Side-chain replacements in an antibody Fv modelled against a GYD domain-containing protein

Target, a GYD domain-containing protein from Chloroflexota: MKHMAILTHGPETCAAAIAEIGDKANSALAQLEVGSEKNGVTIEGFWVDPPGHQFYLLADAPNAHAVSQLTVELQLFHWNTVDIHAVITVEEARSLIAH

Starting Fv: VH: EVQLQESGPSLVKPSQTLSLTCSVTGDTRTHLLWSWIRKFPGNKLEYMGYIDFLGSTGYHPSLKSRISITRDTSKNQYYLQLNSVTTEDTATYYCASGSGSVWGAGTTVTVSS VL: DIVLTQSPATLSVTPGDSVSLSCRASQSVSDYLHWYQQKSHESPRLLIKYADELASGIPSRFSGSGSGTDFTLSINSVETEDFGMYFCQQLYTPISTFGGGTKLEIK

Predicted starting complex, target first:
């Protein structure tokens, strides 16, 4: 099932402004394959919005807890609020509301 | 299924640059990071460094001054450069997936006059 | 650097014996520890993922245990095809490290 995870931080905990947080962000990227495999997660997209202080992660996972656990093991949970939405494609949505 | 294959010279002279290519074929959607690893005579393995899906790299501290890992995403190829080689760089060089699930066959490089 | 110390360096056994190989980390690596087999003229083969998870296609006579700093690879009833080198790898840090290896050889 597809999940859109929205990770939000403040200007005071931003990777671009604080070297320690930047190191955590780089470490998370380097561990993303290992962490995603361990948690049964497939990364389908990853985007950043620097002015908005947000990351967007599109993941295929068995449930939202798998995505949440990934963010904990990558140490993203410690400096971001994590918001996880189960999502479907427009094609799938049309199938649900057809007739 | 993913396959990795290393290519490059088998003999390099001291002080020259060692250049290797890792060619990746198959379905790479679950692979976000590629690594270079070498095995010395005497069966010691050394993790040299990685390149991730954004092009960011990380290197073993002992190699940091002379190693470079780059990529060409259009060819699905990953490159290792090691500058100023010595006989101590004689090894079998592997590329591997970040999780270690897939390894290339390896290429043996001898550094000798 | 996280140092992985494997013991014994060499283990001589007869087919049918059960054996255990040790990997000790200089600091905790949680369960981010892989085990590999490497036979002569071959690439490393992933046996155990994350300390205790059997990799795809690996016989059930192989098993792993441990967490933190002390890890064990067990082979129940060694077969002739099992002789070769065994390595542990920690993946806890972005720059991973390998153990020095254990050679499993026929007695």
């Amino acid at each position: 099932m597809k999940h859109m995870a929205i990770l939000t931080h403040g200007p005071e905990t931003c990777a671009a402004a604080i070297a320690e947080i930047g190191d955590k962000a780089n470490s998370a990227l380097a561990q993303l394959e290992v962490g995603s495999e361990k948690n049964g997660v497939t990364i389908e997209g990853f985007w950043v919005d620097p002015p908005g202080h947000q990351f967007y992660l599109l993941a295929d996972a068995p449930n939202a807890h798998a995505v949440s656990q990934l963010t904990v093991e990558l140490q993203l949970f410690h400096w971001n609020t994590v918001d996880i939405h189960a999502v479907i494609t427009v094609e799938e949505a049309r199938s649900l509301i057809a007739h | 299924e993913v396959q990795l294959q290393e290519s490059g010279p088998s003999l390099v002279k001291p002080s020259q640059t060692l250049s290797l290519t890792c060619s990746v074929t198959g379905d790479t959607r679950t692979h976000l990071l590629w690594s270079w690893i070498r095995k010395f005579p005497g069966n010691k393995l050394e993790y040299m460094g990685y390149i991730d899906f954004l092009g960011s790299t990380g290197y073993h501290p002992s190699l940091k001054s002379r190693i470079s890992i780059t990529r060409d995403t259009s060819k699905n190829q990953y490159y290792l450069q090691l500058n100023s080689v010595t006989t101590e760089d004689t090894a079998t060089y592997y590329c591997a997936s970040g999780s270690g699930s897939v390894w290339g066959a390896g290429t043996t490089v001898t550094v000798s006059s | 650097d996280i140092v992985l110390t494997q013991s014994p360096a060499t283990l001589s056994v007869t087919p049918g014996d059960s054996v255990s190989l040790s990997c000790r980390a200089s600091q905790s690596v949680s369960d981010y520890l892989h085990w590999y087999q490497q036979k002569s003229h071959e690439s490393p083969r992933l046996l155990i993922k994350y300390a205790d998870e059997l990799a795809s296609g690996i016989p059930s006579r192989f098993s792993g245990s441990g967490s933190g700093t002390d890890f064990t690879l067990s082979i129940n009833s060694v077969e002739t095809e099992d002789f070769g080198m065994y390595f542990c790898q920690q993946l806890y840090t972005p720059i991973s490290t390998f153990g020095g290896g254990t050679k499993l050889e026929i007695k």

The site lay mainly on a helical stretch of the target from Asn26 to Lys38, with additions from helical Glu73 and the strand around Ile43. It offered a nonpolar patch at Leu29, Ala30 and Leu32, another nonpolar side chain at Val34, and charges at Glu33, Glu37 and Lys38. In the starting model, the heavy chain (HC) covered the nonpolar patch and hydrogen-bonded to Glu33, while the light chain (LC) met Gln31, Val34, Glu37 and Lys38.

Antibody residues carry HC or LC and are numbered sequentially along each chain; residues without a prefix belong to the target. Each trial was made on, and compared with, the best design so far, called the parent. Every structure and outcome here was computed, and none was measured.

1. The modelled complex suggested that HC Y50F + LC D31A + LC L91R greatly loosened binding. In the parent, HC Tyr50 rested on Ala30, LC Asp31 formed a salt bridge with Lys38, and the backbone of LC Leu91 hydrogen-bonded to Gln31. The replacements removed a hydroxyl, removed a negative charge and introduced a long, positive side chain. The variant could not be placed reliably on the target, and the loss could not be assigned to any one change.

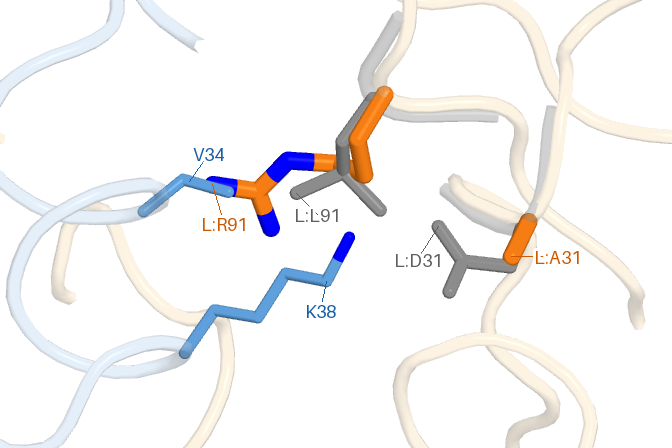
LC L91R and LC D31A near target Val34 and Lys38, laid onto the parent's pose, with old side chains gray, new ones orange and target residues blue. Here and below, any dashes link polar atoms that lie close in one sampled model; the text follows the consensus of the predictions, so the two can differ.

2. With HC L54R, predicted binding improved. The leucine, in CDR-H2, had only packed against Leu29. Arginine kept that contact and added hydrogen bonds to the side chain and backbone of Asn26. Its hydrocarbon stem and polar tip probably suited this spot, where a nonpolar patch met a polar edge. This variant became the parent.

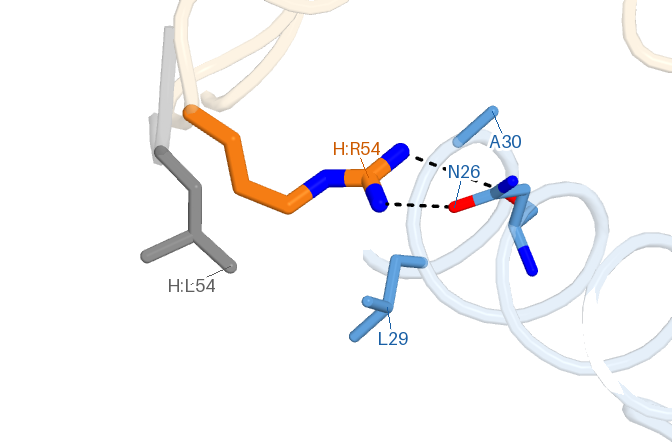
HC L54R with target Asn26, Leu29 and Ala30.

3. Introducing LC L91V gave a large decline in predicted binding. The leucine, in CDR-L3, had packed on Val34 while its backbone bonded to Gln31. Valine is shorter and branches closer to the backbone, but it is still nonpolar and can make the same backbone bond. No dependable pose emerged, and the contacts did not explain why so modest a change cost this parent so much.

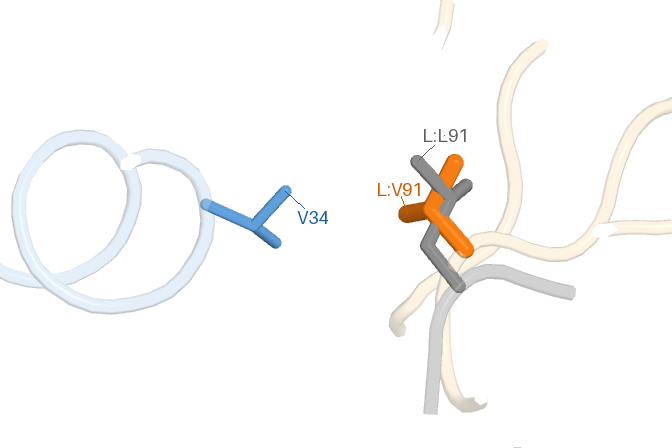
LC L91V with target Val34.

4. The HC G98H change sharply decreased the predicted affinity. The glycine, in CDR-H3, had offered a backbone hydrogen bond to Glu33, as had neighbouring parts of the heavy chain. An imidazole ring may have been too bulky for this close approach, although the model gave no trustworthy complex in which to check.

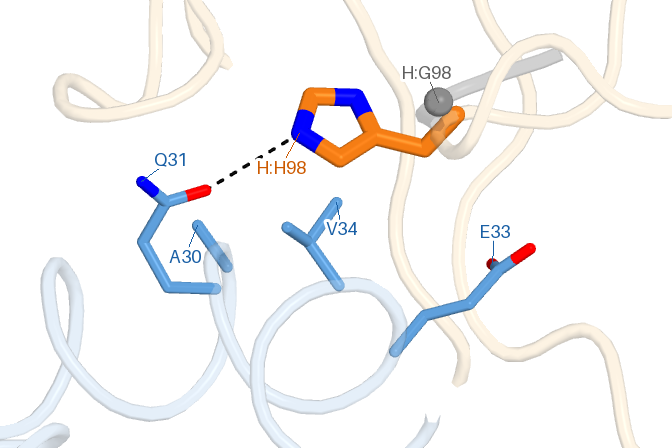
HC G98H with target Ala30, Gln31, Glu33 and Val34.

5. Modelling suggested that HC F53I + HC R54F + LC P94G loosened binding considerably. HC Phe53 had covered Leu29 and Leu32, HC Arg54 had bonded to Asn26, and LC Pro94 had lain against Ser27, Ala30 and Gln31. The variant gave up an aromatic ring, a hydrogen-bonding tip and a rigid loop residue all at once. Its position on the target was uncertain, and the three effects could not be separated.

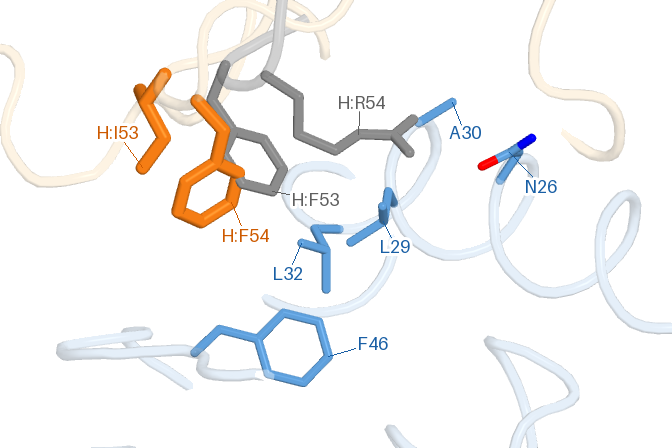
HC R54F and HC F53I with target Asn26, Leu29, Ala30, Leu32 and Phe46.

6. With HC F53I alone, predicted binding worsened greatly. Whereas phenylalanine had spanned Leu29 and Leu32, isoleucine made no lasting contact with the target. The adjacent HC Arg54 also lost its bond to the Asn26 backbone. Being hydrophobic was apparently not enough here: the patch seemed to need the reach and broad face of the ring.

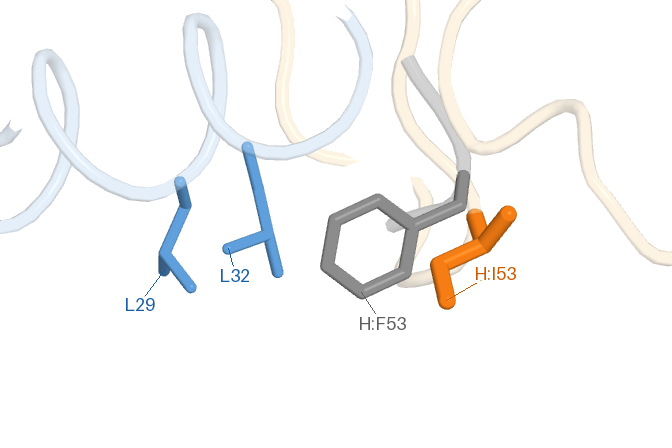
HC F53I with target Leu29 and Leu32.

7. Introducing HC L32F + HC Y50V + LC K49R brought a steep decline in predicted binding. HC Leu32, in CDR-H1, had packed on the target's Leu32 and Glu33 and bonded to Glu33 through its backbone. HC Tyr50 had covered Ala30, and the framework residue LC Lys49 had only grazed Glu37. Valine may have left a gap over Ala30, but with three replacements and no reliable pose, that remained a conjecture.

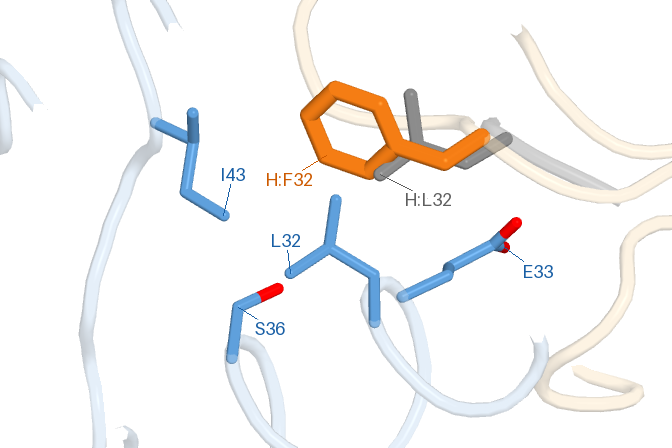
HC L32F with target Leu32, Glu33, Ser36 and Ile43.

8. The LC Y50W change greatly decreased the computed affinity. This CDR-L2 tyrosine had packed against Val34, Glu37 and Lys38 and hydrogen-bonded to both Glu37 and the Val34 backbone. Tryptophan is also aromatic, but it is larger and lacks the hydroxyl, so it probably could not reproduce that combination of fit and bonding. The variant found no convincing placement.

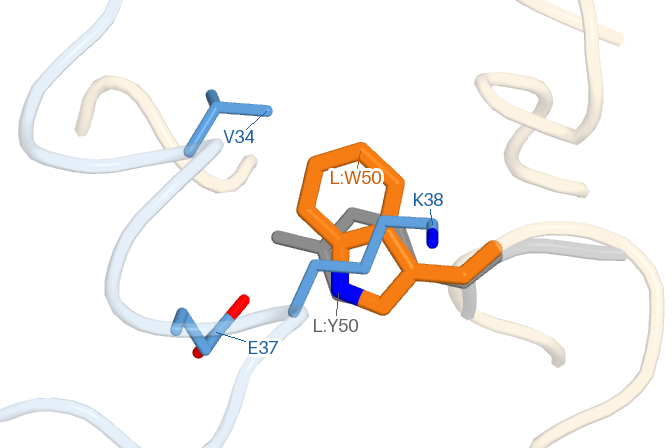
LC Y50W, laid onto the parent's pose, with target Val34, Glu37 and Lys38.

9. The modelled complex suggested that HC L32F + HC G98A + LC E53R tightened binding. HC Phe32 kept the backbone bond to Glu33 and packed on Glu33 and Ile43, whereas the leucine had packed on Glu33 and Leu32. HC Ala98 packed against Glu33 in place of the glycine's backbone bond, suggesting room for a methyl group where histidine had fared badly. LC Glu53 had made no steady contact, but arginine lay along Lys38 and bonded to its backbone; the charge reversal may also have suited nearby Glu37. Elsewhere, HC His31 gained packing on Glu33, and HC Ser99 lost its backbone bond to it. The gain could be credited only to the set, and all three replacements were carried forward.

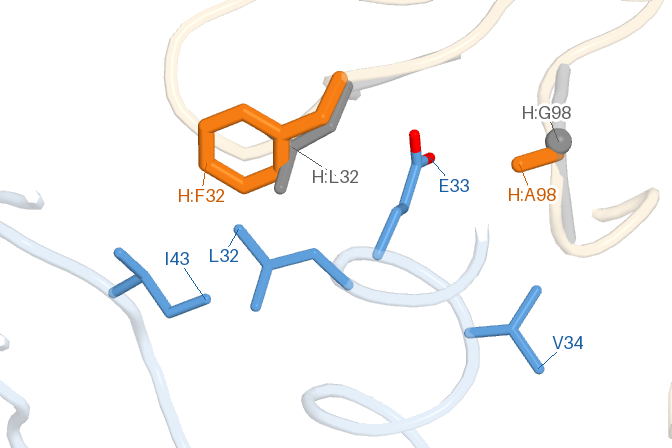
HC L32F and HC G98A with target Leu32, Glu33, Val34 and Ile43.

10. With HC S99T, predicted binding improved. The CDR-H3 serine had merely brushed Glu33, Val34 and Glu37, whereas threonine packed on Val34 and Glu37. Its extra methyl group probably filled a small gap without sacrificing the hydroxyl's polarity. This variant became the parent.

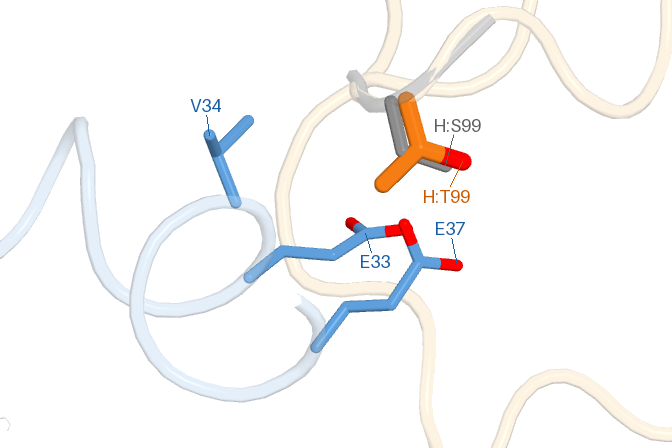
HC S99T with target Glu33, Val34 and Glu37.

11. Introducing HC S101R produced no appreciable shift in predicted binding. Neither serine nor arginine at this CDR-H3 position held a contact with the target, so the added positive charge found no partner there. The salt bridge between LC Lys49 and Glu37 disappeared without evident cost. The parent was retained.

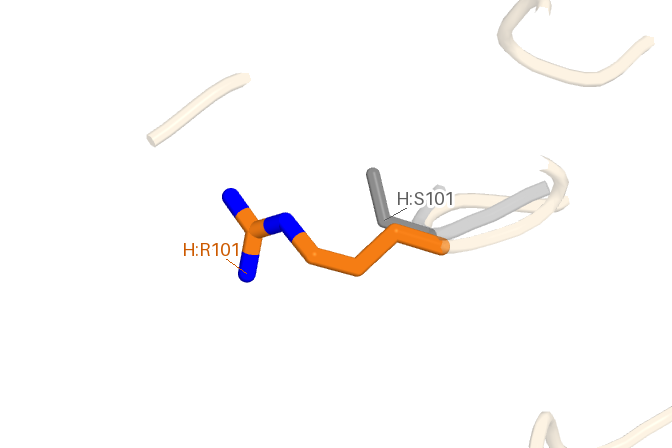
HC S101R, with no target residue near enough to be drawn.

12. The LC D31G change left the predicted affinity essentially unaltered. The CDR-L1 aspartate had formed a salt bridge with Lys38, which glycine scarcely reached. Ion pairs near the edge of an interface often contribute little because water solvates the separated charges well, and that may have applied here. The aspartate stayed.

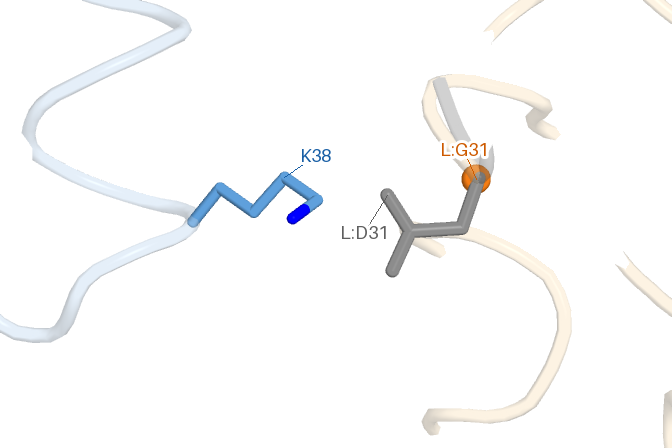
LC D31G with target Lys38.

13. Modelling suggested that HC F53I + LC D31G + LC L91V loosened binding. HC Ile53 again failed to hold Leu29 and Leu32, and LC Gly31 gave up the salt bridge, but LC Val91 preserved the leucine's contacts with Gln31 and Val34. HC Phe32 gained packing on Leu32, and LC Arg53 gained a bond to the Glu37 backbone. Against this, HC His31 lost its packing on Glu33, HC Arg54 its bond to the Asn26 backbone, and HC Thr99 its packing on Val34. Trial 6 made the missing ring the likeliest cause, though it was not isolated in this parent.

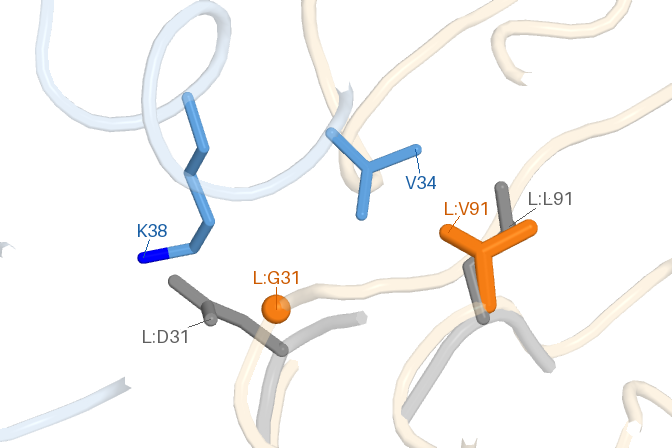
LC L91V and LC D31G with target Val34 and Lys38.

14. With LC L91V alone, predicted binding held about steady. Valine packed on Val34 and kept the backbone bond to Gln31, as leucine had, although HC Thr99 lost contact with Val34. The same replacement had been very costly in trial 3, so its effect depended on the parent. The intervening replacements may have made the interface more forgiving. Leucine was kept.

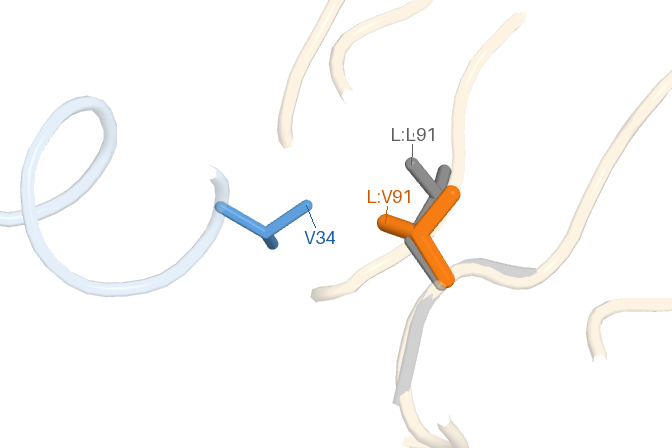
LC L91V with target Val34.

15. Introducing HC R54L, which reversed trial 2, gave no clear shift in predicted binding. The hydrogen bonds to Asn26 vanished, and leucine made only glancing contact with Leu29. Meanwhile, new packing appeared between HC Phe32 and Leu32, LC Asp31 and Lys38, and LC Tyr32 and Glu73. These contacts may have compensated, or the Asn26 bonds may have mattered less in the improved interface. Arginine remained in the parent.

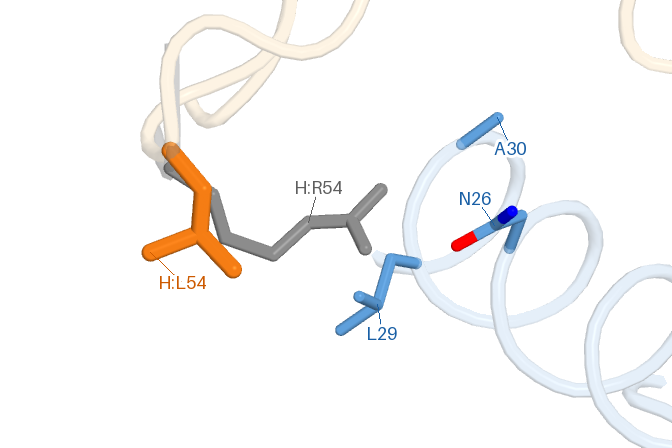
HC R54L with target Asn26, Leu29 and Ala30.

16. The LC P94L change did not noticeably alter the computed affinity. Leucine covered Ser27, Ala30 and Gln31, as proline had, and HC Phe32 gained contact with Leu32. However, LC Leu91 and LC Tyr92 lost their backbone bonds to Gln31, and LC Leu91 no longer packed on Val34. Proline may have helped shape CDR-L3, but either nonpolar residue served about equally overall, and the parent was unchanged.

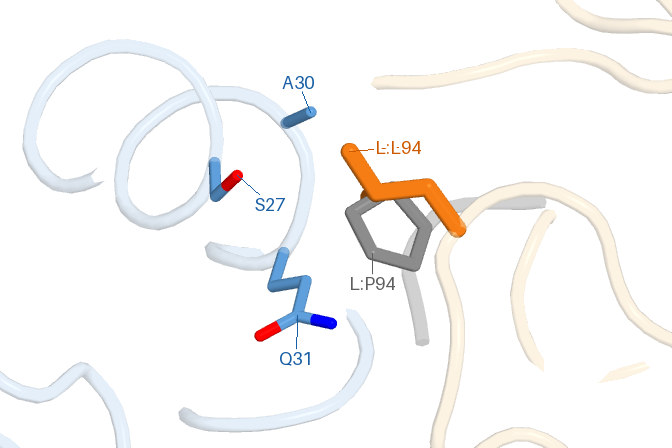
LC P94L with target Ser27, Ala30 and Gln31.

17. Modelling suggested that HC H31K + LC D31M + LC Y50Q loosened binding severely. HC His31 had packed on and hydrogen-bonded to Glu33, LC Asp31 had paired with Lys38, and LC Tyr50 had engaged Val34, Glu37 and Lys38. No credible pose was obtained. Since the salt bridge had been dispensable in trial 12, loss of either ring was a more plausible cause, but the replacements were not tested separately.

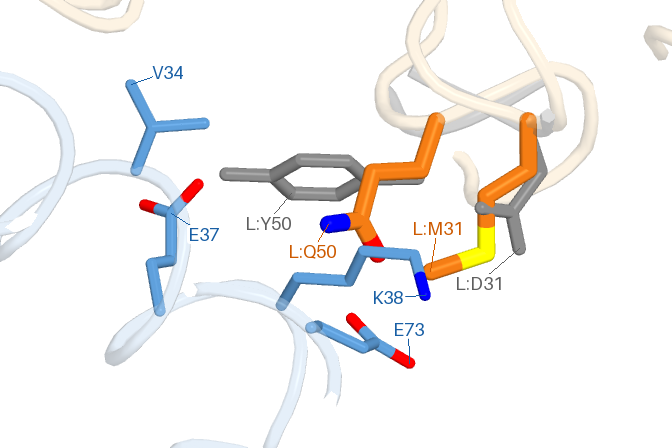
LC Y50Q and LC D31M, laid onto the parent's pose, with target Val34, Glu37, Lys38 and Glu73.

The best design was the product of trial 10, carrying HC L32F + HC L54R + HC G98A + HC S99T + LC E53R. It was predicted to bind far better than the starting Fv, and its interface was modelled with confidence.

Final Fv: VH: EVQLQESGPSLVKPSQTLSLTCSVTGDTRTHFLWSWIRKFPGNKLEYMGYIDFRGSTGYHPSLKSRISITRDTSKNQYYLQLNSVTTEDTATYYCASATGSVWGAGTTVTVSS VL: DIVLTQSPATLSVTPGDSVSLSCRASQSVSDYLHWYQQKSHESPRLLIKYADRLASGIPSRFSGSGSGTDFTLSINSVETEDFGMYFCQQLYTPISTFGGGTKLEIK

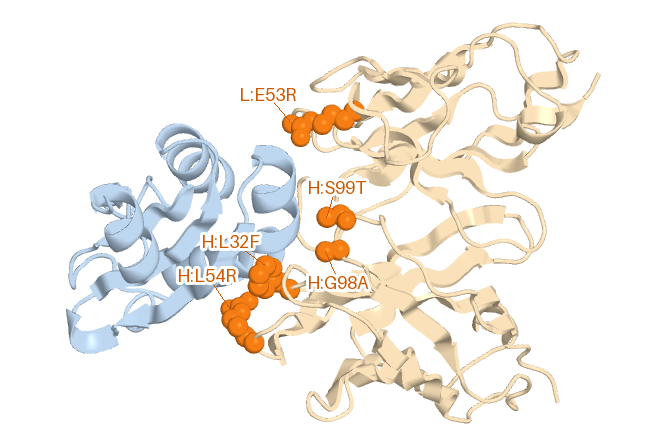
The whole final complex, with the target pale blue, the Fv pale orange and side chains that differ from the start shown as orange spheres.

For this target, the predictions favored two aromatic anchors: HC Phe53 across Leu29 and Leu32, and LC Tyr50 against Val34, Glu37 and Lys38, where it also hydrogen-bonded. Between them, Glu33 was held by HC His31 and the backbones of HC Phe32 and HC Leu33, while HC Leu33 and HC Tyr50 covered Ala30. Small side chains suited the adjoining CDR-H3, with alanine at HC 98 and threonine at HC 99. HC Phe32, HC Ala98 and LC Arg53 were supported only as a group.

Toward the edges, the predictions favored arginines that could pack and hydrogen-bond at once, at HC 54 and LC 53, although HC Arg54 became dispensable in the later parent. That parent also tolerated losing the Lys38 salt bridge and accepted other nonpolar residues at LC 91 and LC 94. Added charge at HC 101 brought no predicted benefit. The changes to avoid, by these predictions, were trading the HC 53 ring for a branched aliphatic side chain, enlarging LC Tyr50 to tryptophan, and putting a residue as bulky as histidine at HC 98.